# Refining a minibinder against AF_1993

An exposed β-strand edge poses a double chemical problem. Its backbone needs precisely aligned hydrogen-bond partners, while the surrounding side chains need a surface that matches their shape and polarity. This site on AF_1993, an uncharacterized protein from Archaeoglobus fulgidus, sets such a strand beside polar loops and a tyrosine-rich helix.

Target sequence: NYYYEANYDKELVAYDEGVFNDRVHFTSELLGPGTYRIIAGGTGIVEDIEIIDRSGNVVAKHEDTTNLLYGSSNSFVVRVNYAPPNPGEEYEATIEIYRYVEK

Starting binder: SKVRITIKIEADSPEEAKKLLEEILKFALELARKLGITVMYRIKIEDGTIEIEIFVEAEDPEVAREFAKKIEQLAREIADQMGVKVEITIEVE

All structures and binding outcomes here are computed, and none has been checked by experiment.

At the start, the binder's second strand pairs with the target through backbone hydrogen bonds, from Val39, Tyr41 and Ile43 to target Ser73, Gly71 and Leu69, respectively. The binder's first helix lies alongside, reaching from target Tyr3 to target Ser73. Each mutant is made from the best design so far and compared with it, and all mutations are in the binder.

Mutant 1. P14I replaces a first-helix proline that rests against target Tyr2 and Tyr3. Y41S removes a second-strand side chain that hydrogen-bonds to target Thr35 and covers target Gly71 and Ser72. If we introduce both, what we see is far looser predicted binding, so the starting design stays. No reliable bound arrangement emerges. Serine probably cannot fill the space left by the ring, although losing the proline may also matter.

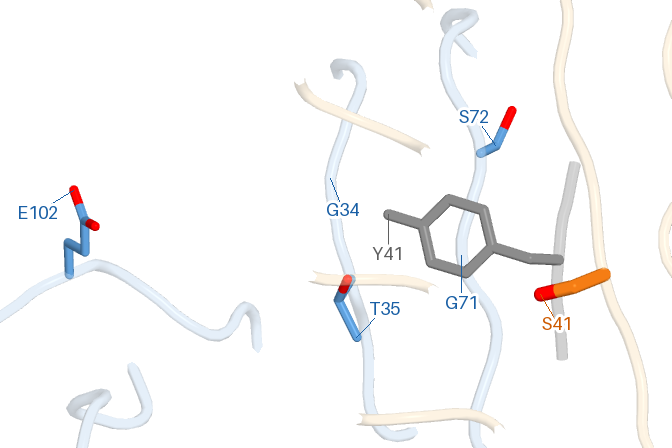
Y41S near target Gly34, Thr35, Gly71 and Ser72, with the old side chain in gray, the new one in orange and target residues in blue. These views use one predicted model apiece and draw its polar contacts as dashes; a bond that most other predictions lack is treated as absent in the text.

Mutant 2. E22R changes a first-helix glutamate that grazes target Tyr8, and M40R a second-strand methionine lying against target Val59 and Tyr70. With this pair under evaluation, the result is a slightly looser predicted binder, which is set aside. Arg22 only brushes target Tyr3, while Arg40 preserves the methionine's packing. That hints at the charge reversal as the cost, though neither change is tested alone.

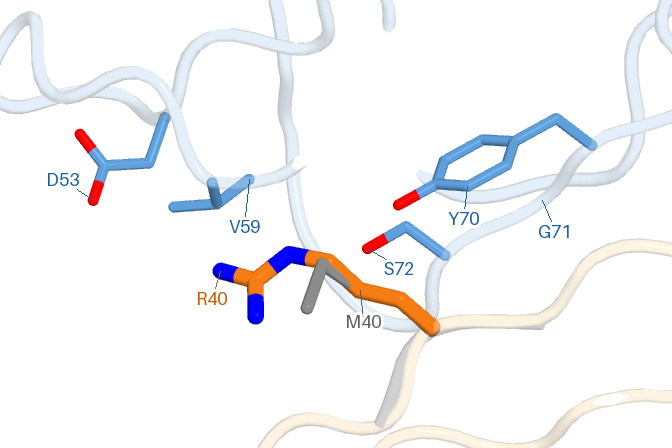
M40R beside target Asp53, Val59 and Tyr70.

Mutant 3. The change is L21M, at a first-helix leucine just within reach of target Tyr4, plus M40R, at the methionine on target Val59 and Tyr70. The predicted hold is slightly tighter, and this becomes the best design so far. Met21 settles against target Tyr4, and Arg40 adds a hydrogen bond to target Tyr70, although binder Ile45 leaves target Asn1. Arginine may suit this spot because its long stem packs like methionine while its tip donates hydrogen bonds, but either mutation could supply the gain.

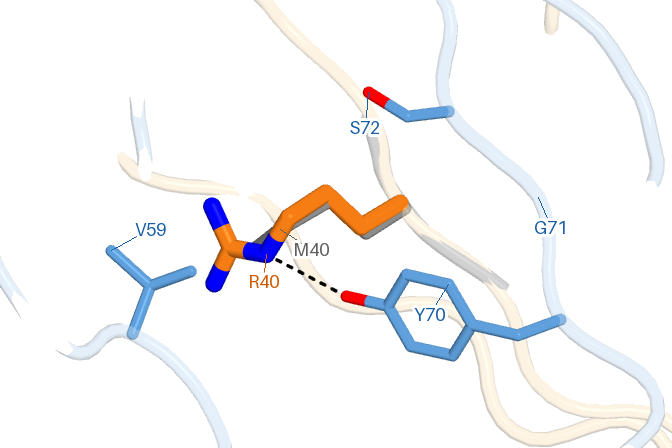
M40R with target Val59, Tyr70, Gly71 and Ser72.

Mutant 4. M21L reverses the change next to target Tyr4, and K26R replaces a first-helix lysine with no lasting target contact. If we introduce them, predicted binding holds steady, and neither is kept. Leu21 also packs against target Tyr4, and Arg26 finds no partner. Leucine and methionine, both hydrophobic and similar in size, seem nearly interchangeable here.

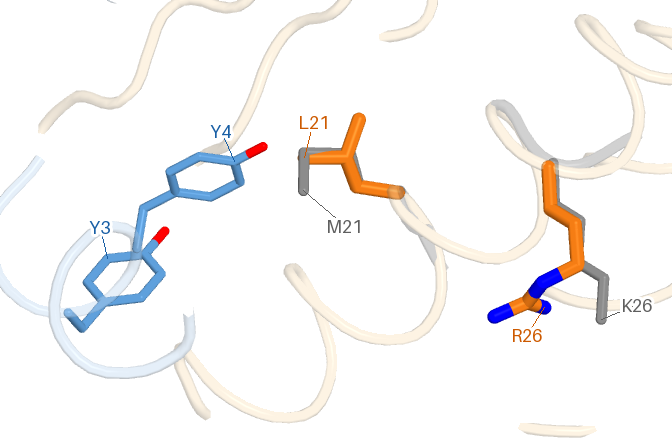
M21L and K26R, shown with target Tyr3 and Tyr4.

Mutant 5. Under evaluation are M21L, against target Tyr4, and T38Y, at a second-strand threonine that touches and hydrogen-bonds to target Asn74. The resulting binder is predicted to be looser than the best design so far and is dropped. Leu21 keeps its contact, while Tyr38 leans on target Asn74 without the hydrogen bond. The likely cost is that tyrosine carries its hydroxyl too far out to replace threonine's.

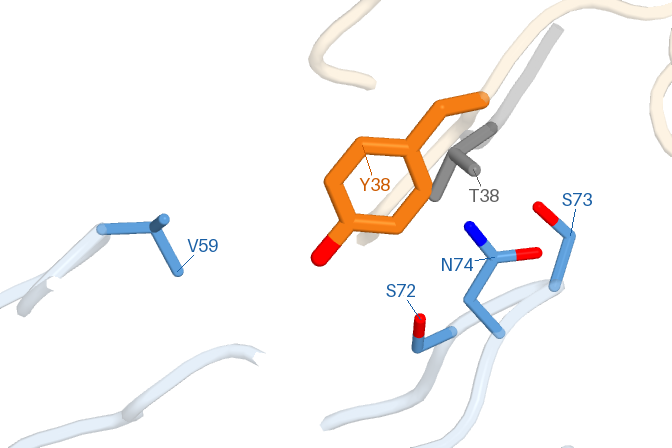
T38Y near target Ser72, Ser73 and Asn74.

Mutant 6. K18M replaces a first-helix lysine that packs and hydrogen-bonds with target Tyr3 and Asn7, and I37S shortens a loop residue that skims target Ser73. The modelled hold is neither tighter nor looser, so the best design so far stands. Met18 lies against target Tyr3 and Tyr4, and Ser37 stays marginal. Binder Glu15 gains contact with target Tyr3, while binder Thr38 loses its hydrogen bond to target Asn74. New packing may roughly offset lost polar contacts.

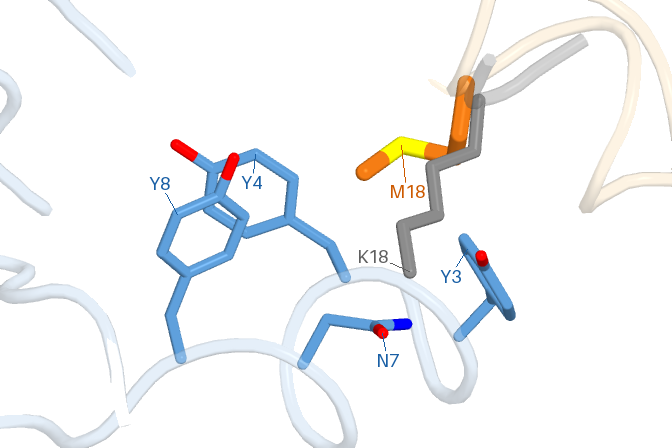
K18M among target Tyr3, Tyr4, Asn7 and Tyr8.

Mutant 7. M21L, beside target Tyr4, comes with E22Q, at a glutamate that now hydrogen-bonds to target Tyr8. If we introduce these, we see slightly looser predicted binding and keep neither. Leu21 maintains the packing, but Gln22 only grazes target Asn7 and Tyr8. A carboxylate accepts a hydrogen bond from tyrosine more strongly than an amide does, a preference that would also fit the result with E22R.

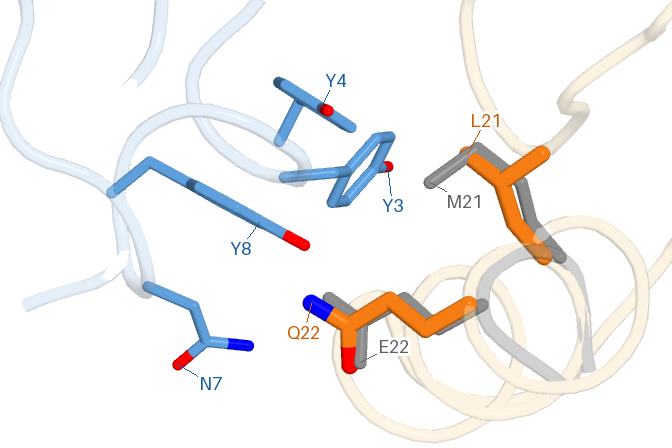
E22Q and M21L near target Tyr3, Tyr4, Asn7 and Tyr8.

Mutant 8. Here we evaluate R4E, at a first-strand arginine with no stable target contact, together with M21L, against target Tyr4. The result is a slightly tighter predicted binder, and both mutations carry forward. Glu4 stays off the interface, while binder Leu21 and now Ile43 pack against target Tyr4. Earlier mutants containing M21L bring no gain, so R4E may be helping, though no direct contact explains how.

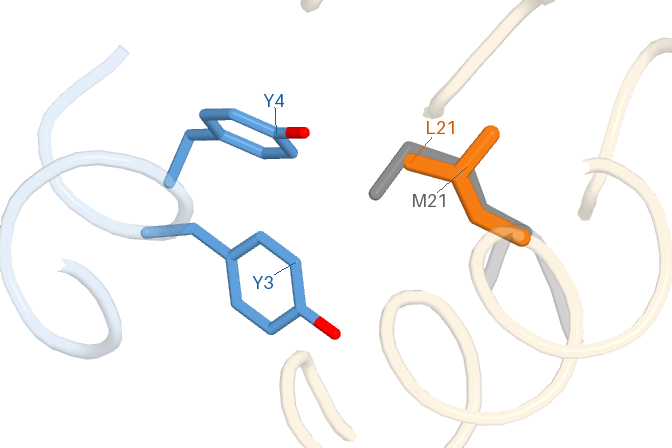
M21L next to target Tyr3 and Tyr4.

Mutant 9. The changes are E4R in the first strand and E57I in the third, both at glutamates without a regular target partner. The predicted hold is slightly looser, and the glutamates stay. Neither new side chain engages the target. Binder Arg42 trades packing for a hydrogen bond at target His62, and binder Ile43 loses target Tyr4, so the effect appears indirect.

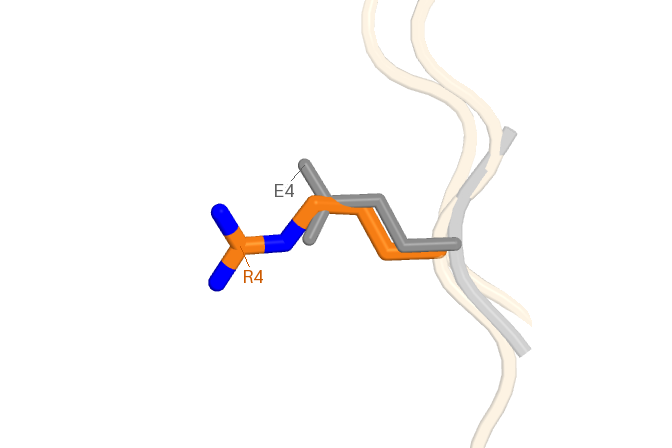
E4R, with no target residue near enough to draw.

Mutant 10. E4R, away from the interface, is paired with L29Y, at a first-helix leucine resting on target Ser73. If we introduce both, we see steady predicted binding, and the best design so far is unchanged. Tyr29 packs against target Ser72 and Ser73 and hydrogen-bonds to the backbone of target Gly34 and Ser72. These bonds may only repay the cost of displacing water, or E4R may mask a small benefit.

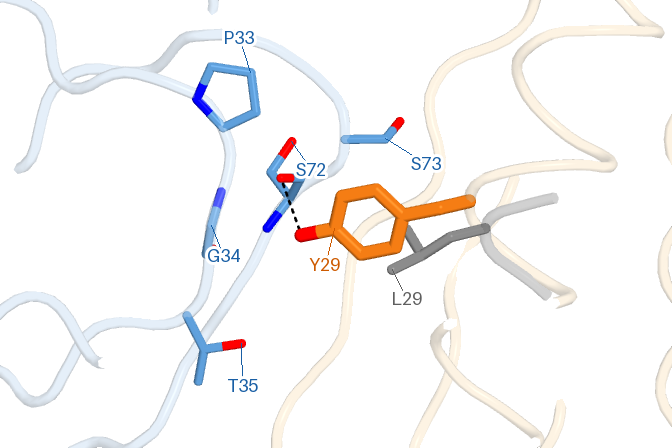
L29Y near target Gly34, Thr35, Ser72 and Ser73.

Mutant 11. It is E4R with L25F, in the first helix, that is being evaluated, and neither old residue keeps contact with the target. The resulting binder is predicted to be far looser and is discarded. Phe25 scarcely reaches target Tyr4, and binder Leu21 moves from that residue to target Tyr3. Binder Glu22 and Leu29 lose target Tyr8 and Ser73, respectively. The bulky ring probably disturbs how the whole helix sits.

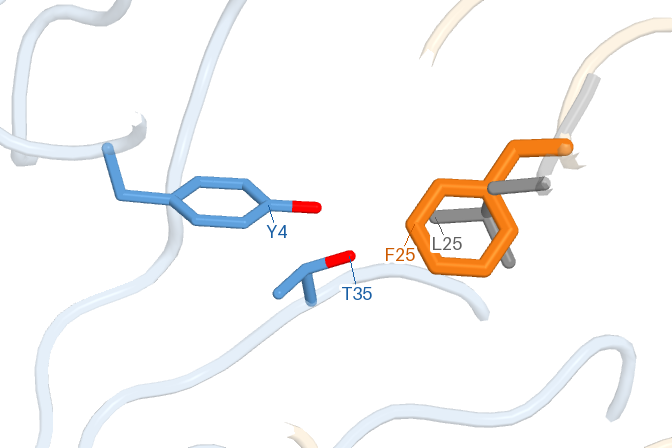
L25F with target Tyr4 and Thr35.

Mutant 12. The change is E4R, off the interface, plus I37Y, at the loop isoleucine that skims target Ser73. The computed hold is looser, so neither is adopted. Tyr37 touches that serine just as lightly, and the contacts do not explain the loss.

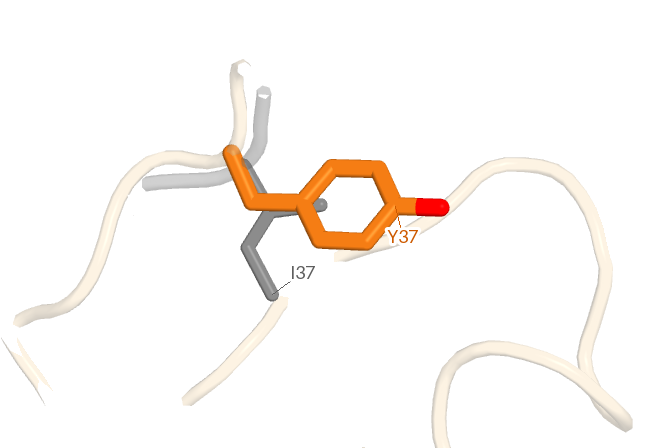
I37Y, with no target residue within drawing distance.

Mutant 13. K18F alone replaces the first-helix lysine, which at this stage lies against target Asn7. If we introduce it, what we see is tighter predicted binding, making this the best design so far. Phe18 nestles among target Tyr3, Tyr4, Asn7 and Tyr8. As the only mutation, it earns the credit. A broad, rigid ring probably fits this aromatic patch better than flexible lysine or methionine.

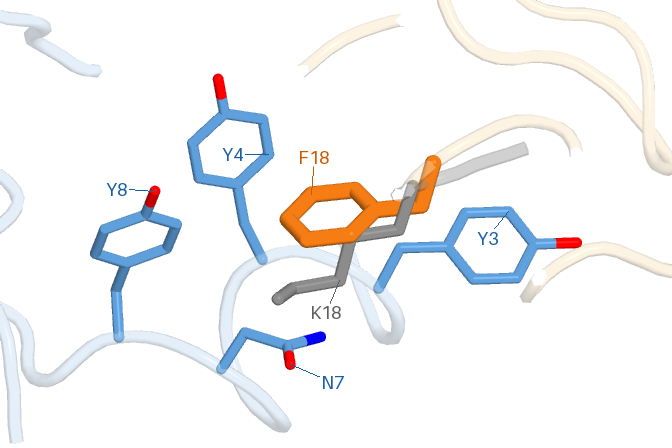
K18F among target Tyr3, Tyr4, Asn7 and Tyr8.

Mutant 14. Under evaluation are K2R and E4R, at first-strand residues with no settled target contact, and F18K, which takes the ring out of the tyrosine patch. The result is a looser predicted binder, and it is not kept. Arg2 grazes target Val59, and Lys18 still reaches target Tyr4, Asn7 and Tyr8 but misses target Tyr3. In light of mutant 13, the missing ring is the likeliest cause.

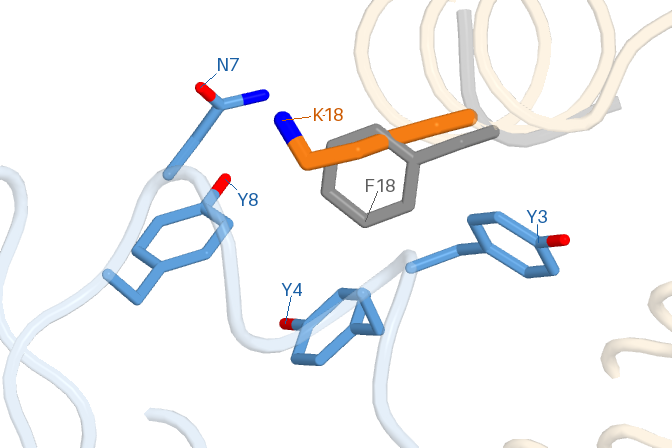
F18K beside target Tyr3, Tyr4, Asn7 and Tyr8.

Mutant 15. R42S removes a second-strand arginine that forms a salt bridge with target Asp64 and lies on target His62 and Leu68. I43D replaces its neighbor, which packs and pairs with target Leu69. The predicted hold is far looser, and both are rejected. The binder shifts, Ser42 makes only glancing contacts, and binder Phe18 loses target Asn7 and Tyr8. Asp43 keeps the backbone pairing and finds a salt bridge with target Arg37. That apparently cannot repay losing the arginine's contacts and putting a charge beside a leucine, though these costs cannot be separated.

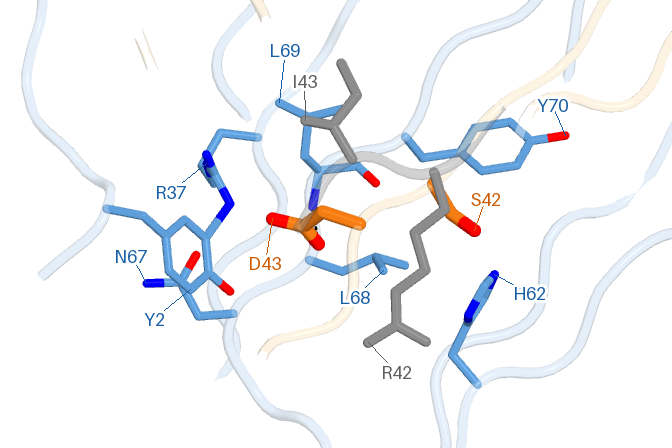
I43D and R42S near target Arg37, His62, Leu68 and Leu69.

Mutant 16. E4R, off the interface, and F18K, in the tyrosine patch, come with I45F, at a second-strand isoleucine touching target Asn1. If we introduce all three, we see looser predicted binding and keep none. Lys18 turns toward target Asn1, Tyr2 and Tyr3, and Phe45 adds contact with target Leu69. Farther away, binder Leu29 leaves target Ser73, and binder Thr38 loses its hydrogen bond to target Asn74. Removing Phe18 could account for the decline, leaving the effect of I45F uncertain.

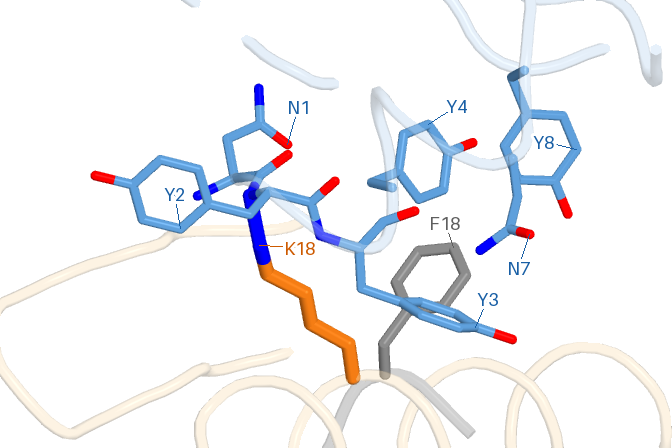
F18K with target Asn1, Tyr2, Tyr3, Tyr4, Asn7 and Tyr8.

Mutant 17. We evaluate V39I, at a second-strand valine whose backbone bonds to target Ser73, with T49R and I50F, at third-strand residues lacking stable target contacts. The resulting binder is predicted to be slightly tighter, and all three are kept. The Ile39 backbone adds a hydrogen bond to target Ser72, Phe50 reaches target Tyr3, and Arg49 has no partner. Binder Tyr41 gains a bond to the backbone of target Gly34, and binder Glu22 takes over from Phe18 in packing against target Tyr8. The added ring or a better-seated strand could explain the gain, but no mutation is isolated.

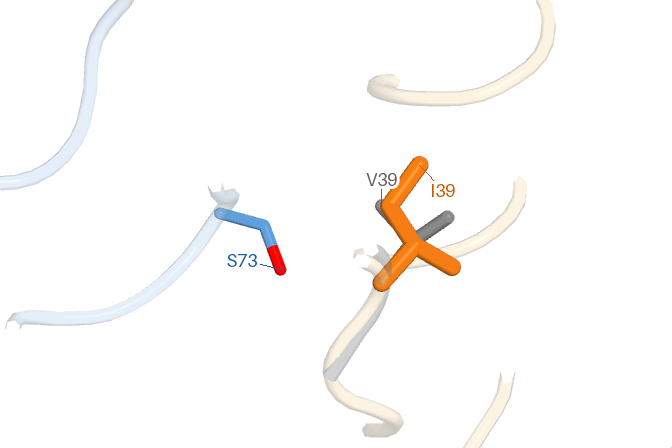
V39I beside target Ser73.

Mutant 17 is the best design overall. It differs from the start by R4E, K18F, V39I, M40R, T49R and I50F, and its predicted binding is far better, with a confidently modelled interface.

Final binder: SKVEITIKIEADSPEEAFKLLEEILKFALELARKLGITIRYRIKIEDGRFEIEIFVEAEDPEVAREFAKKIEQLAREIADQMGVKVEITIEVE

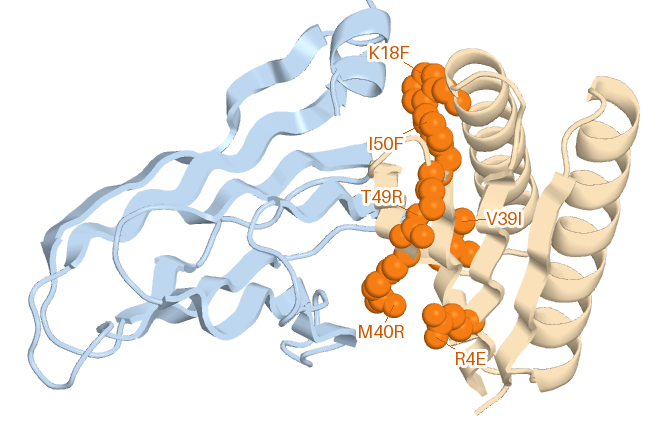
The final complex, with the target in pale blue, the binder in pale orange and side chains that differ from the start as orange spheres.

The predictions favor a binder that pairs with the target's strand through the backbone of positions 39, 41 and 43. Along that strand, they favor the short hydroxyl-bearing Thr38 at target Asn74, a long side chain at 40 over target Val59 and Tyr70, and Tyr41 against target Thr35. They also favor positively charged Arg42 by target Asp64 and hydrophobic Ile43 on target Leu69. These preferences are inferred from contacts and combined mutations.

The clearest predicted preference is for phenylalanine at binder position 18, facing the target's tyrosine patch. Binder Pro14, Ile45 and Phe50 add nonpolar surface there, Glu22 offers a carboxylate to target Tyr8, and position 21 accepts leucine or methionine. Glutamate at binder position 4 may help a little, for reasons the contacts leave open. The predictions argue against aromatic bulk at binder positions 25, 37 and 38, against cutting 41 or 42 down to serine, and against a negative charge at 43.